Biochemist: The target is phosphoribosyl-AMP cyclohydrolase, with this sequence: MAFDPATLRYDDRGLIPAIAQDHASGAVLMLAWMNAAAVAATLASGQVTYWSRSRQAFWVKGETSGHRQRLVEMRLDCDRDCLLLLVEQTGPACHTNRQSCFYTALRDGAEAEILAPLA

The starting minibinder is: SLSNPSPEELKEAFKGYLARIVGPELAKLVSKQLLKLPFPLGAVIVIHVVILRANGVEVSREKAEEFVRKKYGEEVLAHFRKAYDRVERLNQ

Predicted complex (target, then binder):
Amino acid sequence: MAFDPATLRYDDRGLIPAIAQDHASGAVLMLAWMNAAAVAATLASGQVTYWSRSRQAFWVKGETSGHRQRLVEMRLDCDRDCLLLLVEQTGPACHTNRQSCFYTALRDGAEAEILAPLA
Amino acid sequence: SLSNPSPEELKEAFKGYLARIVGPELAKLVSKQLLKLPFPLGAVIVIHVVILRANGVEVSREKAEEFVRKKYGEEVLAHFRKAYDRVERLNQ
């Protein structure tokens, strides 16, 4: 059955959340949003392209920093309302220079940073 | 779905689809920004084809390639083919 980006269950703003995961290490890197055009752009280019809600603009991951996400595989969740992007991540995924944006853990009633900026 | 539409019909179908999905004002912004994406023109054309096909517009690959070769040349066609192959692998 051919996949059609319009069959994804976008929210009331035309957006679907997308989780990026490093295809080699399995590390969950970040979450951002896509509209149908961003999904099409990601599939056609092989370069993960998000939609920035605040800027109302496309966001090609790593266009400025060089820390790009090359799409290895796009997966749909069971309800078709979330995407998992298996990616080859160049450099740190987070603007804080960390491997993942999920670098703060809640442990023993406090916040703990569990990932340091890369050198 | 439309069968082998003209360039004008493709343009109108594209605008209509985006307006239905994101609303008319945001659709104008998205259309403008697609042309600014930092991808080879051939890949950007494939993005448009994917969106048109999602709106039920049948765009044959053969006809699209012929148009790209004639209007933009072999380098753009090579990028078009690479992007289209990537989409086809995921749409099979």

Structural biologist: All structures and outcomes here come from computation, not from experiment.

Biochemist: The first round is S31Y, in the binder's second helix. What happens?

Structural biologist: It scores above the start and is kept. Neither serine nor tyrosine holds a steady contact with the target. Elsewhere, binder I51 moves from target A37 to A36 and A40, so the benefit may be indirect.

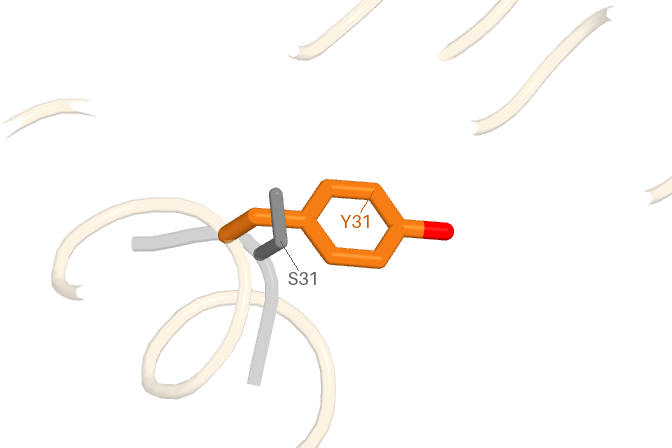
S31Y is shown with the old side chain gray and the new one orange; target residues, otherwise blue, are too distant to appear. Only one of the repeated predictions is pictured each time, with dashes for its possible hydrogen bonds; the discussion ignores those that don't recur across predictions.

Biochemist: How about P38S+A83S+R86Q, in the third and fifth helices?

Structural biologist: A large predicted loss, with no reliable placement on the target. Beforehand, binder P38 rests on target V60 and E63, and binder A83 on target A44. Binder R86 hydrogen-bonds to the backbone of target A44 and S45. A shorter glutamine might miss those bonds, but no single edit can be blamed.

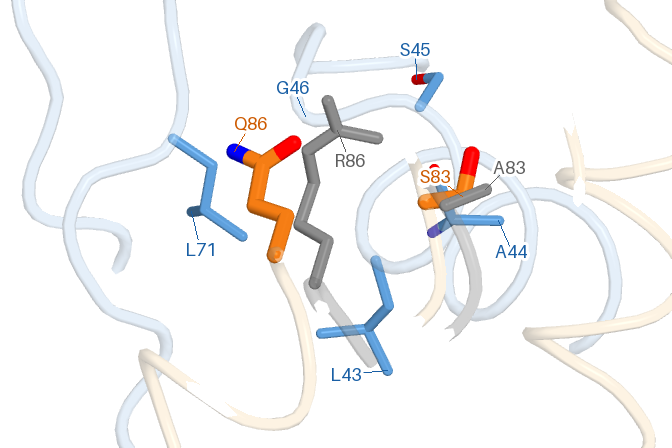
R86Q and A83S are overlaid on the earlier pose, near target L43, A44, S45 and G46.

Biochemist: What does L26R do in the second helix?

Structural biologist: Predicted affinity decreases sharply. The leucine only grazes target R13 and Q56, yet with arginine the binder's position becomes uncertain. Such light contacts don't explain the loss.

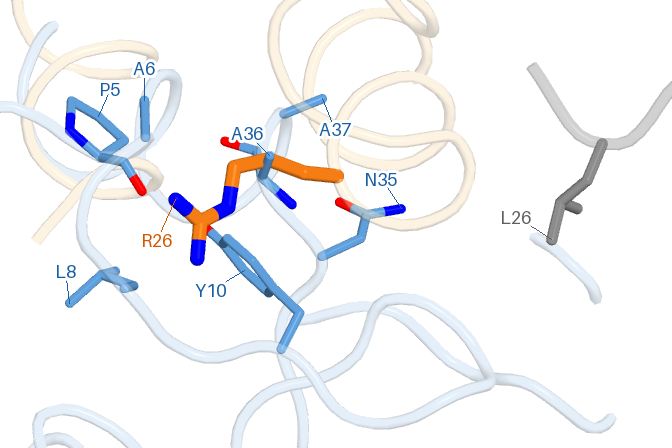
L26R is overlaid on the earlier pose, with target P5, A6, Y10 and A36.

Biochemist: And F39M, in the third helix?

Structural biologist: It scores below the best design so far. The phenylalanine lies against target S45, Q47 and V60, whereas methionine just brushes target A41 and S45. In this pose, a flexible chain seems a poor substitute for the broad ring.

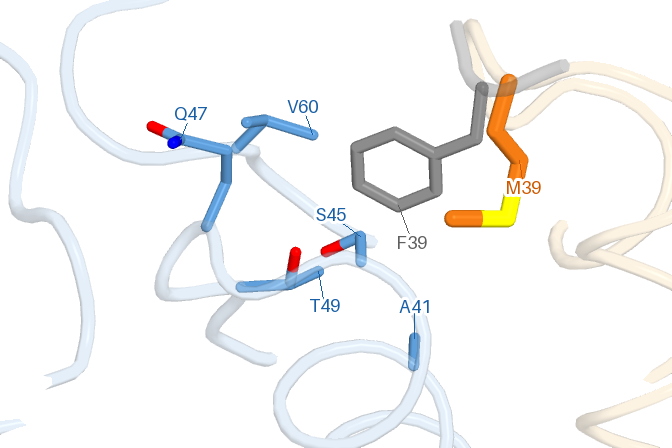
F39M is shown with target A41, S45, Q47 and V60.

Biochemist: What about its neighbor, with P40V?

Structural biologist: That brings a large predicted loss. The proline has no lasting target contact, and the variant cannot be placed with confidence. Replacing proline frees the backbone, but the contacts offer no explanation.

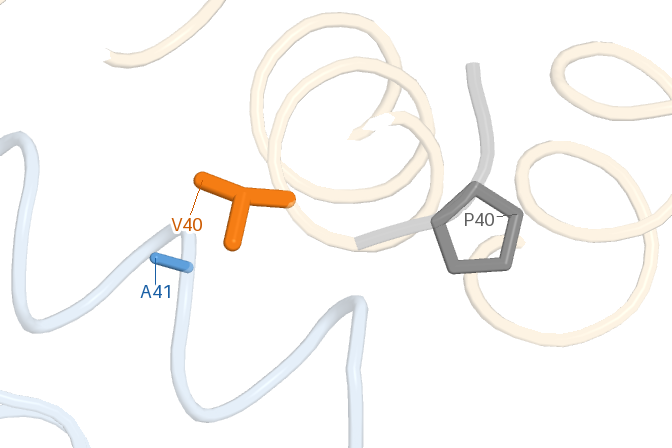
P40V is overlaid on the earlier pose beside target A41.

Biochemist: How does L29E+L37F+A43Y fare?

Structural biologist: It scores far below the best design so far, still S31Y alone, and has no dependable pose. Before the edits, binder L29 meets target Q56, the binder's loop residue L37 meets target F58, and binder A43 skims target A44. Added charge or bulk could disturb that fit, though the effects can't be separated.

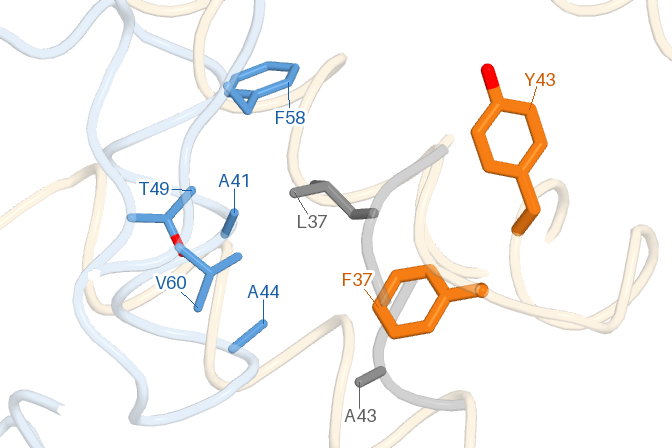
L37F and A43Y are overlaid on the earlier pose, near target A41, A44 and F58.

Biochemist: What comes of L26R+L37M+P40V?

Structural biologist: Predicted affinity increases greatly, and all three edits carry forward. The pose shifts. Binder R26 lies along target R13 and hydrogen-bonds to the backbone of D12 and R13. Binder M37 retains the contact with target F58, while binder V40 now settles against target T49 and F58. In the first helix, binder R20 gains a salt bridge to target D4, and binder I21 reaches target A6 and A36. In exchange, binder V30 leaves target W51, and binder P38 leaves target V60 and E63.

L26R and P40V each give a large predicted loss alone, so the edits appear to depend on one another. Perhaps the flexible methionine permits a pose that suits the other two, but L37M is not tested by itself.

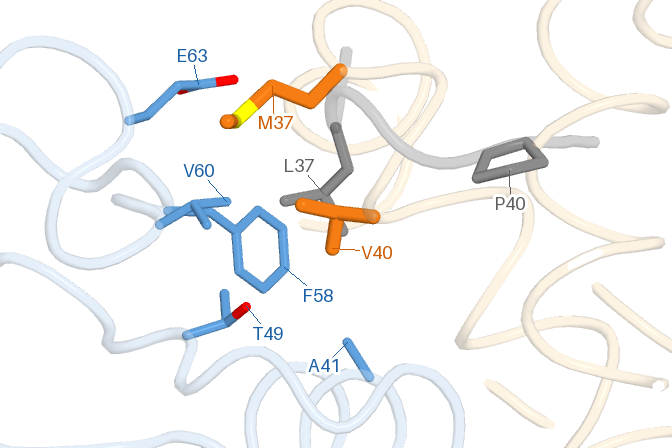
L37M and P40V are shown with target T49, F58 and V60.

Biochemist: On that background, what does E25K do?

Structural biologist: Predicted affinity is about the same, so glutamate stays. Neither side chain at this second-helix position engages the target steadily, which probably explains why reversing the charge matters so little.

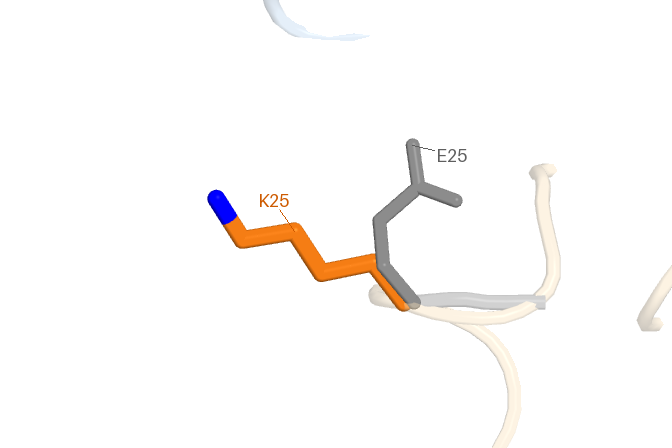
E25K is shown with no target residue near enough to draw.

Biochemist: And the round with Q33Y+L34D+I51M?

Structural biologist: A steep predicted loss, leaving the pose unresolved. In the best design so far, binder Q33 lies across target W51, A57 and F58, binder L34 also touches target F58, and binder I51 meets target D4. Putting charged aspartate against an aromatic ring is a plausible cost, but the other edits may contribute.

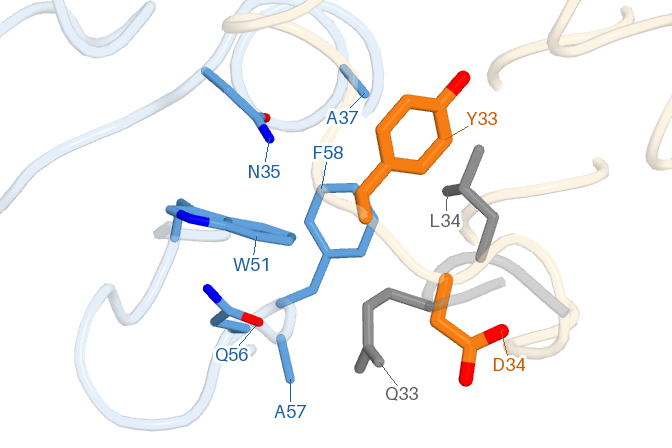
Q33Y and L34D are shown with target W51, Q56, A57 and F58.

Biochemist: F39M comes up again. How does it score?

Structural biologist: Above the best design so far, and it is kept. Methionine holds the ring's contacts with target Q47 and V60, though not S45. In the earlier round it held none firmly, so the shifted pose may accommodate it better. The contacts alone don't show why it now outscores phenylalanine.

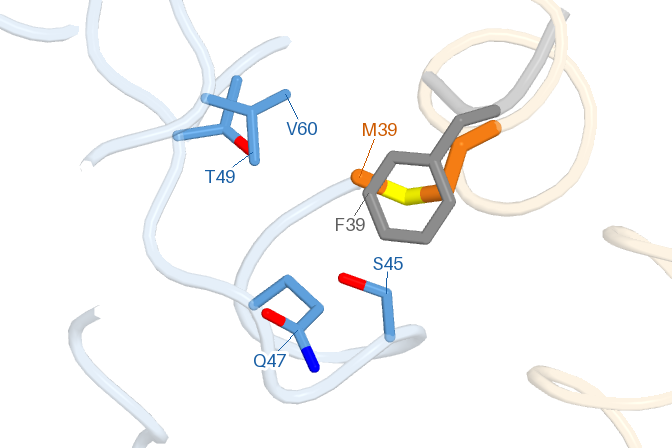
F39M is shown with target S45, Q47, T49 and V60.

Biochemist: What about I47V, further along the third helix?

Structural biologist: The two designs score about level, and isoleucine stays. The smaller valine still reaches target P5 and A40 but not target A44, and binder V44 loses target A40. This nonpolar patch seems to tolerate a little trimming.

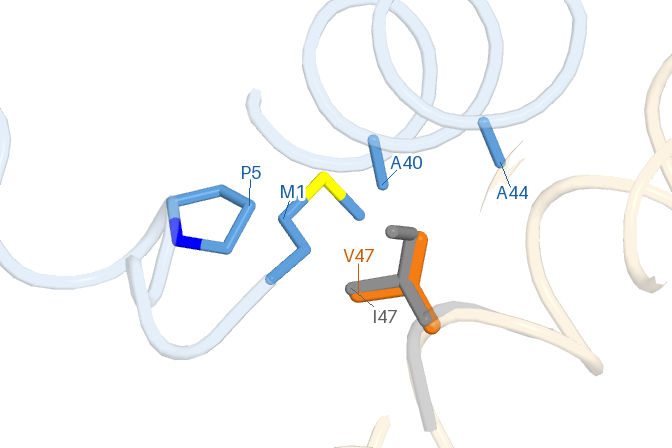
I47V is shown with target P5, A40 and A44.

Biochemist: What happens with V40H?

Structural biologist: Predicted affinity decreases greatly, and no trustworthy pose emerges. Valine offers target T49 and F58 a compact, nonpolar surface. Histidine is larger and more polar, and probably fits that space badly.

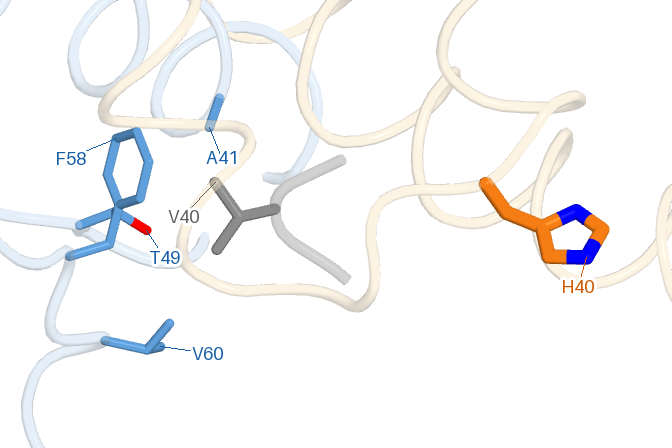
V40H is overlaid on the earlier pose, near target T49, F58 and V60.

Biochemist: And R26N?

Structural biologist: There is no appreciable predicted change, so arginine remains. Asparagine gives up the hydrogen bonds to the backbone of target D12 and R13, and only brushes R13. Those bonds apparently add little net benefit, perhaps because water can satisfy the same groups.

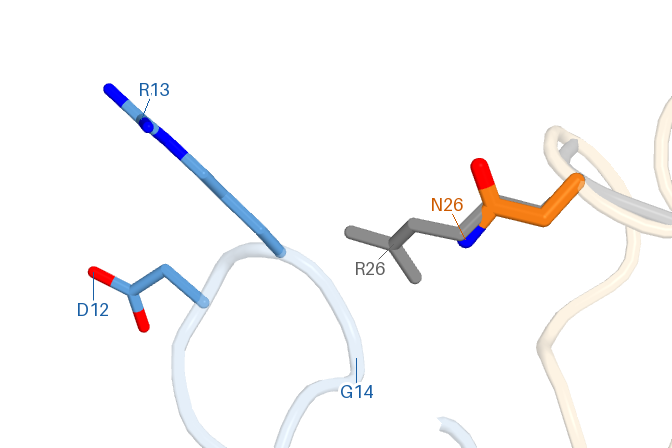
R26N is shown with target D12, R13 and G14.

Biochemist: How does L34R do, in the second helix?

Structural biologist: It scores far below the best design so far, with no convincing placement. Leucine makes a hydrophobic contact with target F58, and arginine would probably bring a charge where it is costly to shield from water.

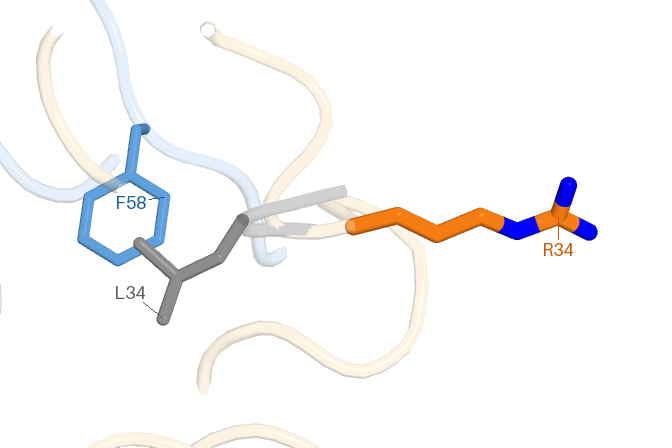
L34R is overlaid on the earlier pose beside target F58.

Biochemist: What is the result of A83V, in the fifth helix?

Structural biologist: A large predicted loss. Valine touches target A44 just as alanine does, and binder R86 gains a hydrogen bond to that residue's backbone. However, binder M39, V40 and V44 lose target Q47, T49 and A40, respectively. The extra bulk may lever the third helix out of its close fit.

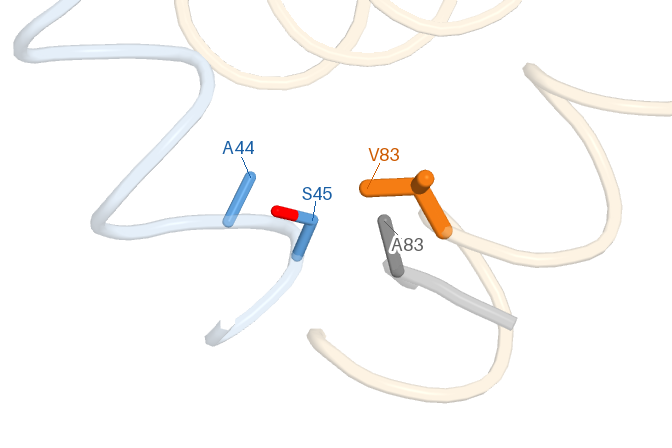
A83V is shown with target A44 and S45.

Biochemist: And V30T, back in the second helix?

Structural biologist: Predicted affinity decreases steeply, and the binding position is left in doubt. Since the pose shift, binder V30 sits against target F58. Threonine has nearly the same shape but swaps a methyl for a hydroxyl, so polarity is the likely problem.

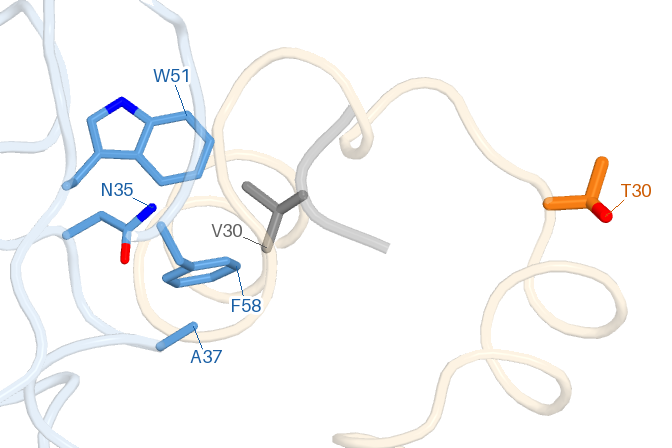
V30T is overlaid on the earlier pose, near target N35, A37, W51 and F58.

Biochemist: Where does V40T+V44N+I51V land?

Structural biologist: Far below the best design so far, without a reliable pose. In the unedited third helix, binder V40 contacts target T49 and F58, binder V44 covers target A37, A40 and A41, and binder I51 meets target D4. Polar replacements for the valines probably suit these largely nonpolar surfaces poorly, though no edit is isolated.

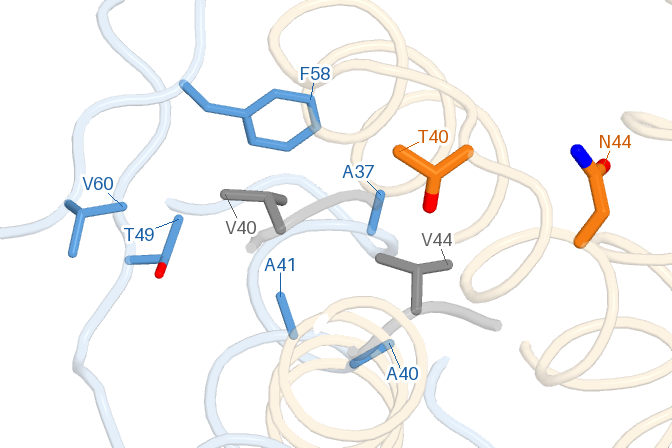
V44N and V40T are overlaid on the earlier pose, near target A37, A40, A41, T49 and F58.

Biochemist: What does L34M give?

Structural biologist: Essentially a tie, and leucine is retained. Methionine preserves the contact with target F58, although binder V40 loses target T49. Set beside L34R, this suggests that hydrophobic character matters more here than exact shape.

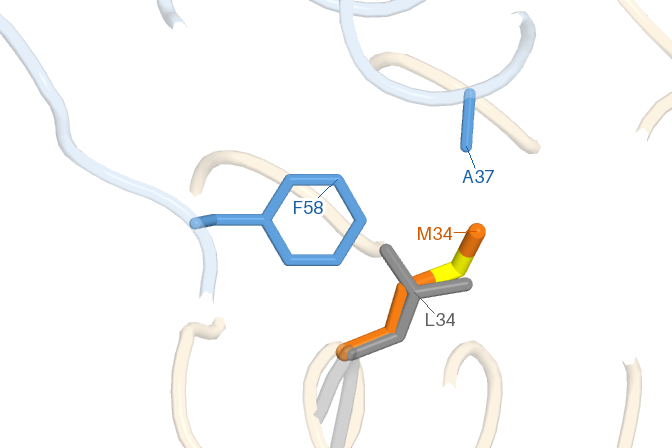
L34M is shown with target A37 and F58.

Biochemist: How about I21F, in the first helix?

Structural biologist: Predicted affinity decreases. Isoleucine touches target A6 and A36, and the ring extends that to target P5, A37 and A40. Meanwhile, binder V40 loses target T49 and binder V44 loses target A40. Each of those losses also occurs in a round that ties, so the cause is unclear, but wider contact by one residue need not improve the whole interface.

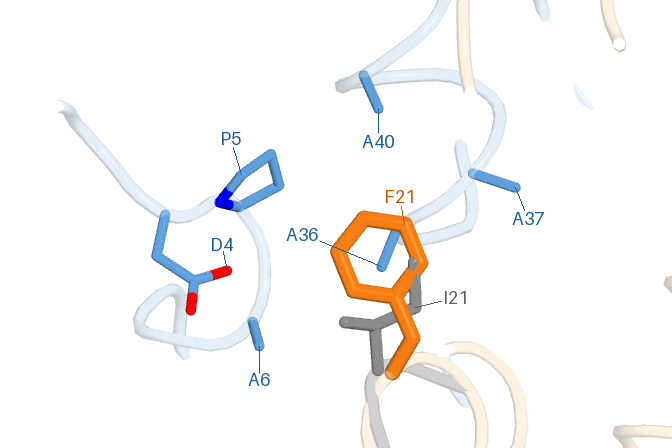
I21F is shown with target P5, A6, A36, A37 and A40.

Biochemist: Which design is best overall?

Structural biologist: The one carrying L26R+S31Y+L37M+F39M+P40V. It scores far above the start, and its interface is predicted with confidence. Its sequence is: SLSNPSPEELKEAFKGYLARIVGPERAKLVYKQLLKMPMVLGAVIVIHVVILRANGVEVSREKAEEFVRKKYGEEVLAHFRKAYDRVERLNQ

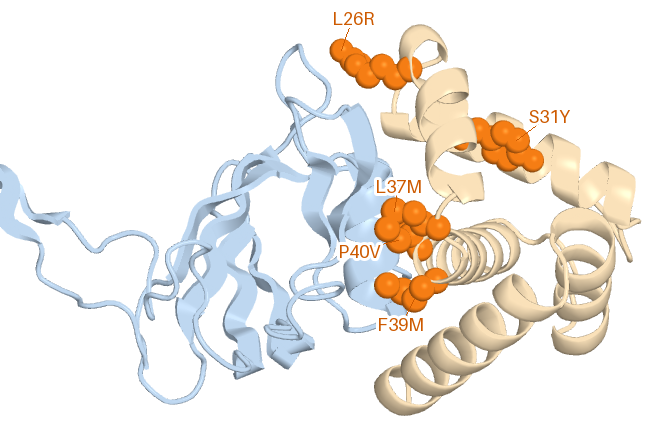
The whole final complex has the target pale blue, the binder pale orange and the changed side chains as orange spheres.

Biochemist: So what does this target want from a binder?

Structural biologist: The predictions favor nonpolar side chains around target F58: on the binder, valine at 30 and 40, leucine or methionine at 34, and methionine at 37. Alongside, binder L29 and Q33 cover target W51, and binder M39 suits target Q47 and V60 in the shifted pose.

They also favor a close fit over the target's alanine-rich helix, with aliphatic residues at binder 21, 44 and 47, and a small alanine at binder 83 facing target A44. Binder R20 pairs with target D4 and binder R86 bonds to the target backbone, though neither is tested alone, while the hydrogen bonds from binder R26 appear dispensable.

The predictions disfavor polar or charged groups at binder 30, 34 and 40, and extra bulk at 21 and 83. These preferences depend on context, since an edit that gives a predicted loss in one design can be part of a gain in another.